Interviewer: This site on an SMI1/KNR4 family protein from Gammaproteobacteria mixes acidic, aromatic and aliphatic side chains. How does a minibinder cover the greasy parts while satisfying the polar groups among them?

The target sequence is: MKPTLPILEICPHQGIGPVCLGDTRAMARDALAAAGFPLESSNGPTDYFCQAAIHAECDEQGLVWFIGISQNERYLARYQGVDVFSLSAGDLFSLIASTDDSGAHEFTDSEYLFPGQIITLWDADEQYDRQGNETRPVWAQVGIGNSAYAEAIAAI

The starting binder, our first baseline, is: RELLKKIRNYTRDNAVDVIDEFIEAIDDFEKHVEKKGNELLARYLKDFLEFKKELEEVKKQVDDMSEDDLKIVFAIMGNIMRLILIFMKK

Predicted starting complex, target first:
């Protein structure tokens, strides 16, 4: 059998796996490196890990305010115990919407922000369906932000 | 936007062309930021312009880059393109 993959649990308002919203940039780097994902590259306030599949973006004070995660063979990304990249895009959307206490939500396949949990979904397409032979759309990225991130995006 | 699909599905044969299209998107974003005057957008623009300079060098080296390195570059391009689409509105 294959080795057990690290589980990166997506926890709204808290973090993804070993990285917490509100961590300093250095703390996030250390936490991911300890989990087996050393820093690979940076662009401004954003650090990239694990073939750019994991990224953490920092605010002006150097604190993590957004964490994004894409499908990668080196970990299992879960939300409420469910592998987020094993679900069709519609199924993941519905799962998040059922918990996001913020009113009605209508599916779109380009990008979506759930304001209650501050969860982002980006770019649903069949090519990301690794488990279903590319027959159904799957999200390319799932992310979480804190309230400051959500307010900053809304103020634009 | 169709550019996101090209970034996602690049080939070595079209990588330079996809990079050029992405650079145009950064240039369009620059014009948008000049009109908006927003401080957060100006911060992102500075970072995106630095990445644009790195991409000009990548274009010269595509044939010599490993598959893994090129994949990382295009993954970062995809992340930035997503931000540009959000920030450009619509």
């Amino acid at each position: 059998m294959k080795p057990t993959l690290p589980i990166l649990e997506i926890c709204p308002h808290q973090g993804i796996g070993p990285v917490c919203l509100g961590d300093t940039r250095a703390m996030a780097r250390d936490a991911l490196a300890a989990a087996g994902f050393p820093l690979e590259s940076s662009n401004g306030p954003t650090d990239y890990f694990c073939q750019a599949a994991i990224h953490a973006e920092c605010d002006e004070q150097g604190l993590v305010w957004f964490i994004g995660i894409s499908q990668n063979e080196r970990y299992l990304a879960r939300y409420q115990g469910v592998d987020v990249f094993s679900l069709s895009a519609g199924d993941l959307f519905s799962l998040i919407a059922s918990t996001d206490d913020s009113g009605a939500h209508e599916f779109t396949d380009s990008e979506y922000l759930f304001p209650g949990q501050i969860i982002t979904l980006w770019d649903a397409d069949e090519q990301y369906d690794r488990q279903g032979n590319e027959t159904r759309p799957v999200w390319a990225q799932v992310g979480i932000g804190n309230s400051a991130y959500a307010e900053a995006i809304a103020a634009i | 936007r169709e550019l996101l699909k090209k970034i996602r599905n690049y080939t070595r044969d079209n990588a330079v062309d996809v990079i050029d299209e992405f650079i145009e998107a950064i240039d369009d974003f620059e014009k948008h930021v000049e009109k908006k005057g927003n401080e957060l957008l100006a911060r992102y623009l500075k970072d995106f312009l630095e990445f644009k300079k790195e991409l000009e060098e990548v274009k010269k080296q595509v044939d010599d880059m490993s598959e893994d390195d090129l994949k990382i570059v295009f993954a970062i391009m995809g992340n930035i393109m997503r931000l540009i689409l959000i920030f450009m509105k619509k």

Designer: We can compare mutants of the binder, each replacing the baseline only if it is superior. Every verdict comes from scoring the interface of a predicted structure, so neither structures nor outcomes are measured.

Interviewer: What about leucine 4 to alanine with arginine 82 to phenylalanine?

Designer: Predicted affinity holds level. Ala4 loses leucine's contact with target Trp122. Phe82 still meets that ring and adds target Asp123, but gives up arginine's hydrogen bond to target Gln141, which binder Asn79 picks up.

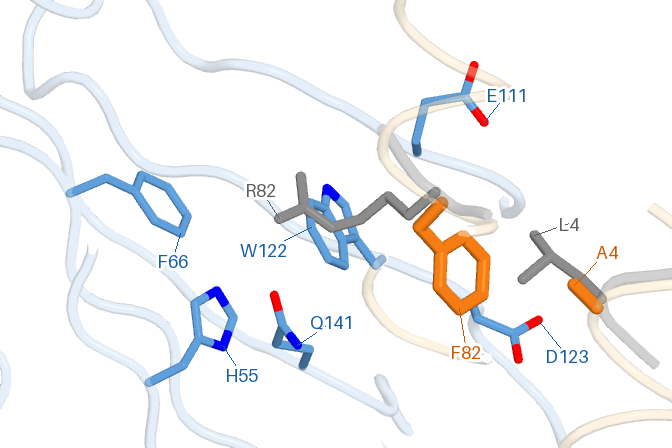
Arginine 82 to phenylalanine and leucine 4 to alanine near target Trp122 and Gln141, with old side chains gray, new ones orange and target residues blue. Each close-up shows one of several predicted models, with close polar atoms joined by dashes; the text counts only contacts that most of the models share.

Interviewer: And phenylalanine 51 to tyrosine?

Designer: The score is much the same. Either ring, on helix 3, only grazes target Asn43, and the added hydroxyl finds no steady target partner.

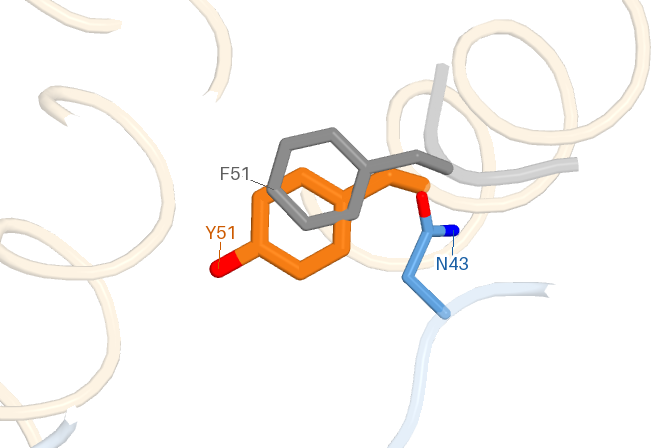
Phenylalanine 51 to tyrosine beside target Asn43.

Interviewer: Arginine 8 to glutamine, together with asparagine 38 to leucine?

Designer: Predicted affinity falls. On helix 1, Arg8 forms a salt bridge with target Asp123 and hydrogen bonds to target Gln127 and Tyr128, whereas Gln8 merely rests against Tyr128. Leu38, in a loop, makes fuller contact with target Ile156. Neither edit can be blamed alone.

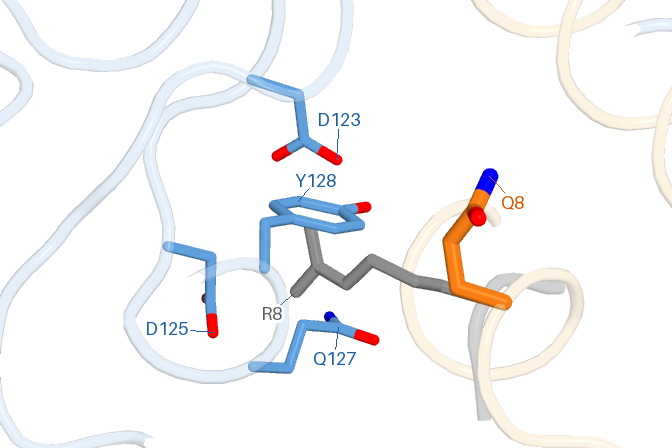
Arginine 8 to glutamine near target Asp123, Gln127 and Tyr128.

Interviewer: How does lysine 89 to methionine fare?

Designer: It ties with the baseline. This lysine at the end of helix 4 has no steady target contact, and methionine only brushes target Glu111.

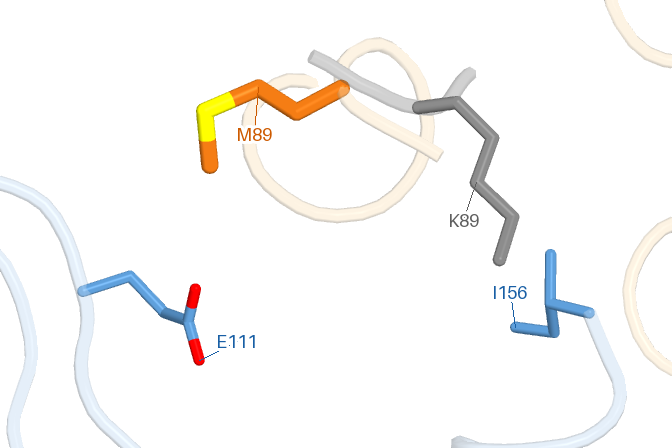
Lysine 89 to methionine with target Glu111 and Ile156.

Interviewer: Alanine 75 to glycine?

Designer: Predicted affinity rises, making this mutant the baseline. Both residues, on helix 4, only skim target Gln51 and Ala52. Elsewhere, binder Arg1 gains salt bridges to target Asp123 and Asp125, while binder Arg8 loses its own. Glycine usually destabilizes a helix, and the local contacts don't explain the gain.

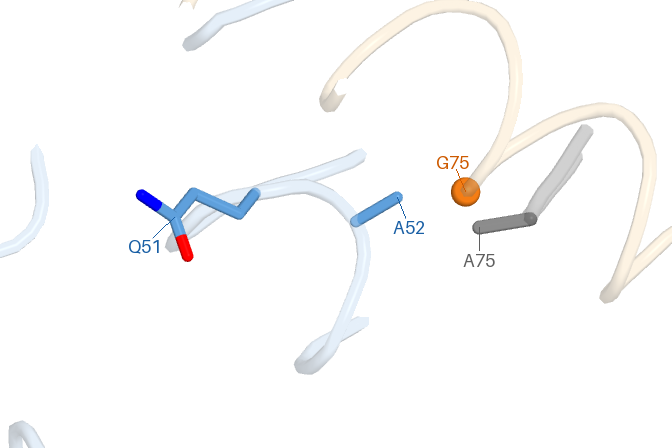
Alanine 75 to glycine beside target Gln51 and Ala52.

Interviewer: What does phenylalanine 22 to valine do?

Designer: It leaves predicted affinity about where it is. Neither residue at this helix 2 position steadily touches the target.

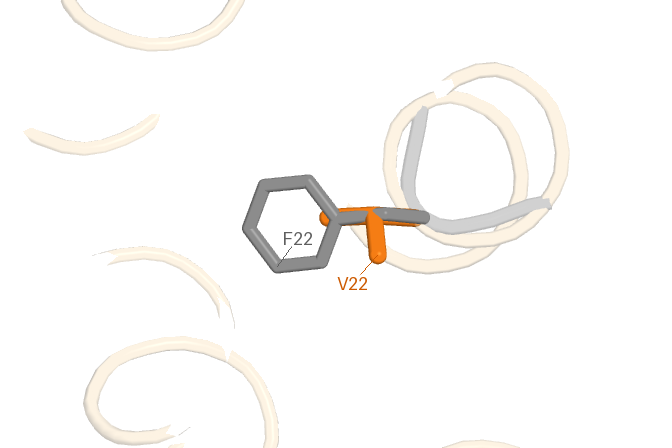
Phenylalanine 22 to valine, with no target residue close enough to draw.

Interviewer: And leucine 40 to phenylalanine?

Designer: That is expected to hurt. Leu40 on helix 3 nestles against target Trp65, Ala152 and Ile156. Phenylalanine keeps these and adds target Ile153, but binder Asn38 loses contact with Ile156. The rigid ring may be too bulky for this patch, despite touching more of it.

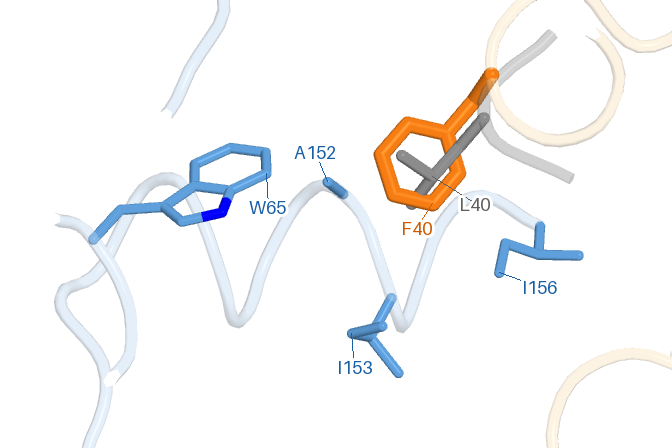
Leucine 40 to phenylalanine among target Trp65, Ala152, Ile153 and Ile156.

Interviewer: Isoleucine 72 to asparagine, plus isoleucine 76 to aspartate?

Designer: This mutant is far inferior by the score. The helix 4 isoleucines lie against target Glu40 and Tyr48, respectively. Asn72 hardly reaches Glu40, while Asp76 stays on Tyr48 and hydrogen bonds to target Ser41. Binder Asn79 also loses its bonds to target Tyr48 and Gln141. Stripping water from these new polar groups probably costs more than they repay, though their separate shares are unknown.

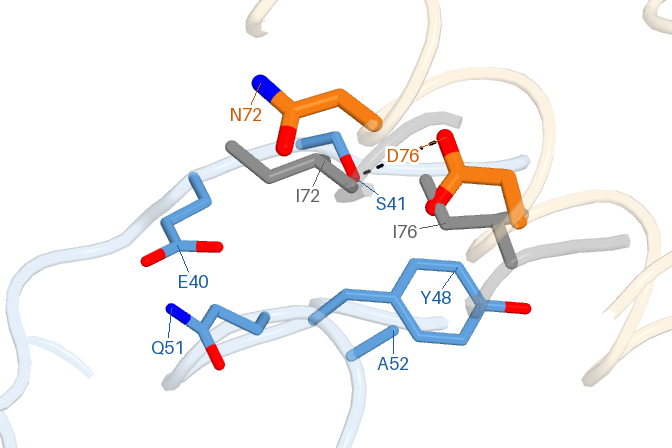
Isoleucine 76 to aspartate and isoleucine 72 to asparagine near target Glu40, Ser41 and Tyr48.

Interviewer: What about leucine 4 to alanine by itself?

Designer: It is expected to help, and joins the baseline. With Gly75 present, Leu4 only grazes the target, and Ala4 makes no steady contact. However, binder Arg82 gains a hydrogen bond to target Gln141, and binder Leu85 meets target Trp122. Trimming helix 1 may let helix 4 settle. The earlier tie involved both Phe82 and Ala75, so the benefit seems to depend on context.

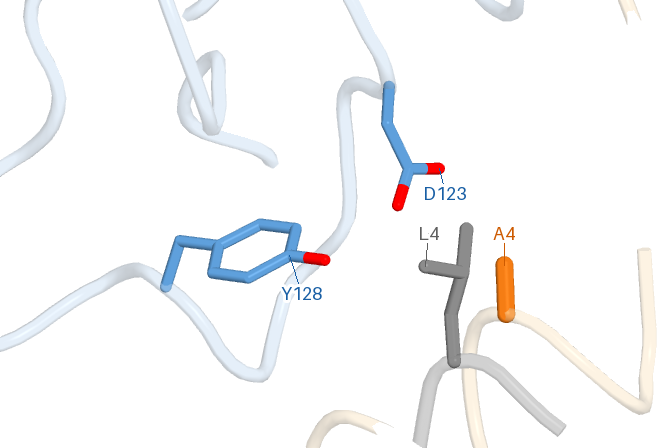
Leucine 4 to alanine near target Asp123 and Tyr128.

Interviewer: Asparagine 79 to alanine?

Designer: Predicted affinity falls sharply. In the middle of helix 4, Asn79 presses against target Tyr48 and His55 and hydrogen bonds to both, while alanine scarcely reaches Tyr48. The new contacts of binder Arg82 and Leu85 vanish too. An amide can both donate and accept hydrogen bonds, and this one probably anchors the helix.

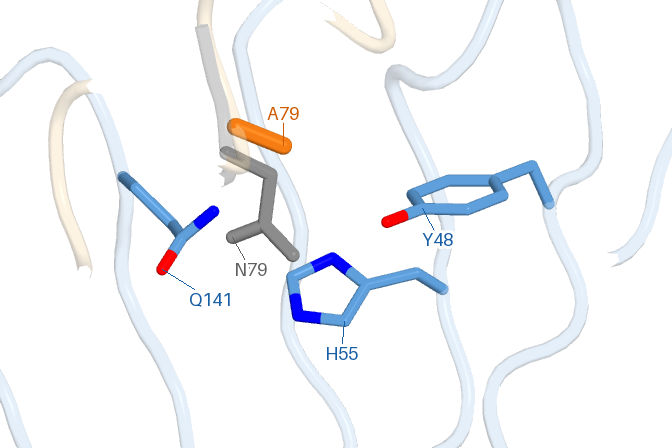
Asparagine 79 to alanine facing target Tyr48, His55 and Gln141.

Interviewer: How about leucine 85 to histidine?

Designer: The mutant is superior by the score and becomes the baseline. Both side chains lean on target Trp122, which binder Ala4 now touches too. A flat, polar ring may suit a tryptophan with acidic neighbors better than leucine does.

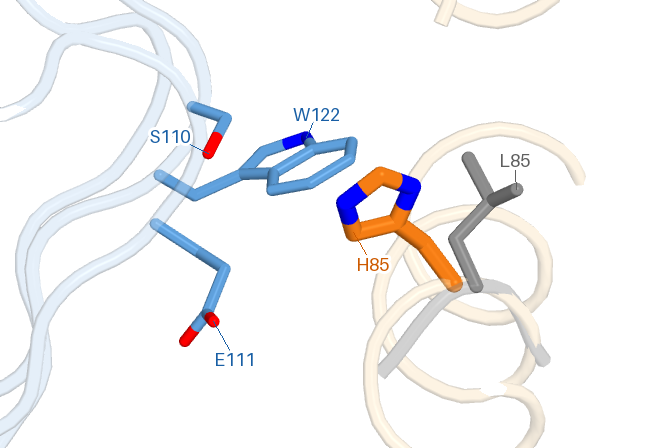
Leucine 85 to histidine beside target Glu111 and Trp122.

Interviewer: Aspartate 68 to asparagine?

Designer: Predicted affinity hardly moves. A glancing contact with target Gln51 becomes a hydrogen bond, which perhaps just replaces one to water.

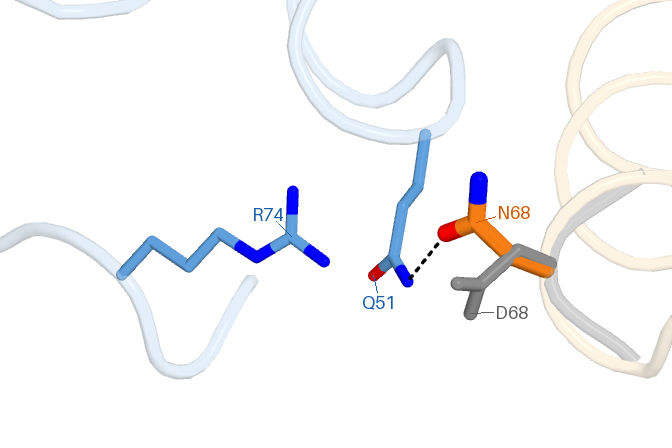
Aspartate 68 to asparagine near target Gln51 and Arg74.

Interviewer: And arginine 8 to serine?

Designer: It scores about the same. In this baseline, Arg8 forms salt bridges with target Asp123 and Asp125. Serine instead hydrogen bonds to target Tyr128, and binder Asn9 to target Gln127, which may compensate.

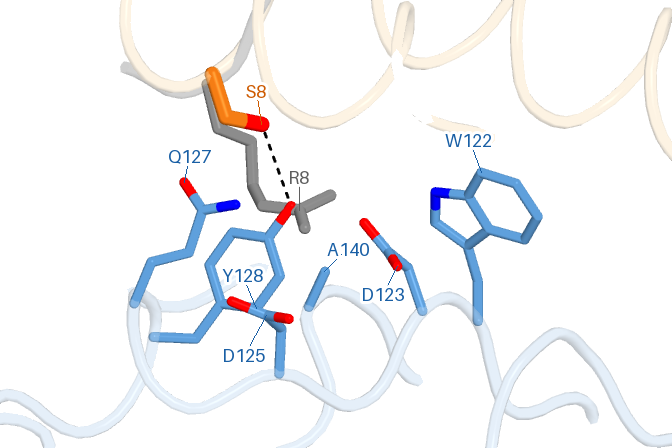
Arginine 8 to serine near target Asp123, Asp125 and Tyr128.

Interviewer: What of arginine 8 to asparagine?

Designer: Another tie. The salt bridges give way to hydrogen bonds from binder Asn8 and Asn9 to target Gln127. The charge seems dispensable here, so the earlier fall with Gln8 could reflect glutamine's fit, the accompanying Leu38 or the different baseline.

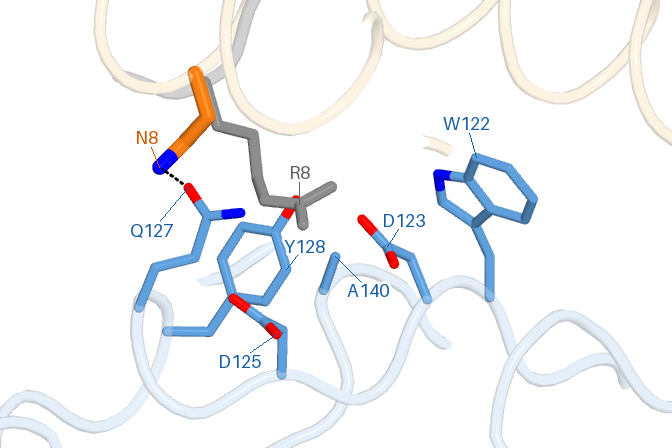
Arginine 8 to asparagine near target Asp123, Gln127 and Tyr128.

Interviewer: Arginine 1 to serine, with arginine 43 to lysine?

Designer: Predicted affinity rises, and both edits enter the baseline. At the binder's tip, Arg1 forms salt bridges with target Asp109 and Asp123, whereas Ser1 makes just a backbone hydrogen bond to Asp123. On helix 3, Lys43 keeps arginine's salt bridge to target Glu60 with less packing. These contacts don't explain the gain, and neither edit can take sole credit.

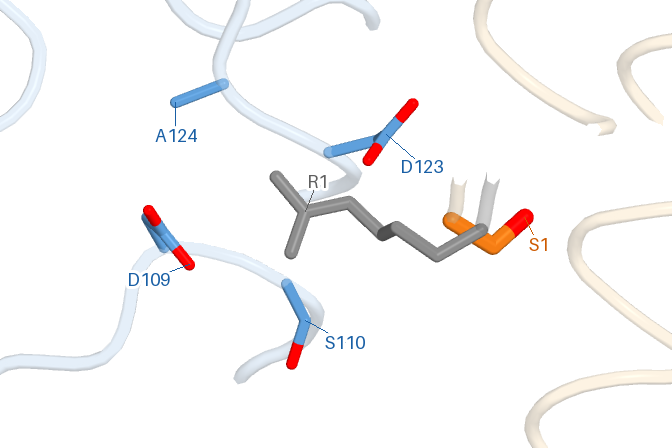
Arginine 1 to serine near target Asp109 and Asp123.

Interviewer: Asparagine 9 to histidine, with isoleucine 76 to methionine?

Designer: The pair is expected to make little difference. His9 turns a faint contact with target Asp125 into a hydrogen bond, and Met76 keeps target Tyr48 while adding target Ser41. Methionine seems an adequate hydrophobic substitute.

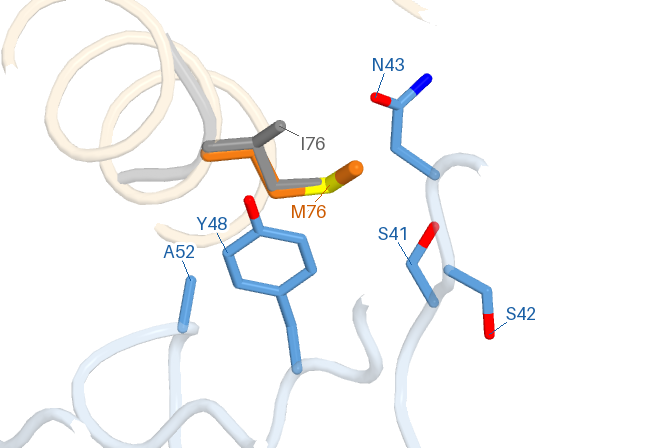
Isoleucine 76 to methionine beside target Ser41 and Tyr48.

Interviewer: Which design ranks highest overall?

Designer: The one carrying Ser1, Ala4, Lys43, Gly75 and His85. It is far superior to the start by the score, and its interface is confidently predicted.

Its sequence is: SELAKKIRNYTRDNAVDVIDEFIEAIDDFEKHVEKKGNELLAKYLKDFLEFKKELEEVKKQVDDMSEDDLKIVFGIMGNIMRLIHIFMKK

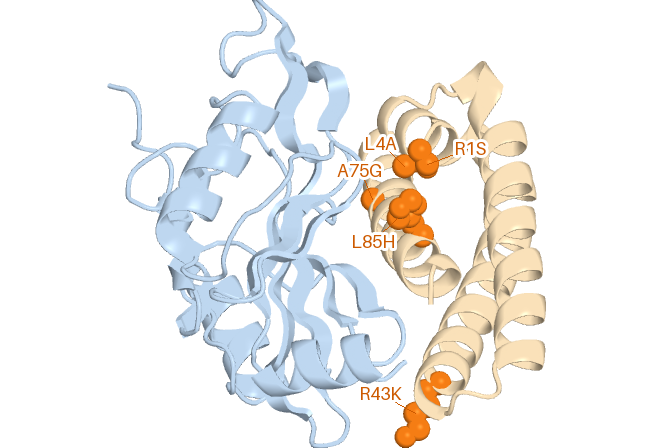
The whole final complex, with the target pale blue, the binder pale orange and side chains that differ from the start as orange spheres.

Interviewer: So what does this target want from a binder?

Designer: The predictions favor an interface built on helix 4, with the amide of Asn79 bonding to target Tyr48, His55 and Gln141. Around it they favor a hydrophobic pair at 72 and 76, glycine at 75, and histidine at 85 against target Trp122, with a small residue nearby at binder position 4. On helix 3, leucine at 40 suits target Ala152 and Ile156, while Lys43, favored jointly with Ser1, pairs with target Glu60. Binder position 8 accepts arginine, serine or asparagine.

They argue against removing the amide at 79, making 72 and 76 polar together, placing phenylalanine at 40, or combining Gln8 with Leu38. An extra hydrogen bond at the rim is no guarantee of higher predicted affinity.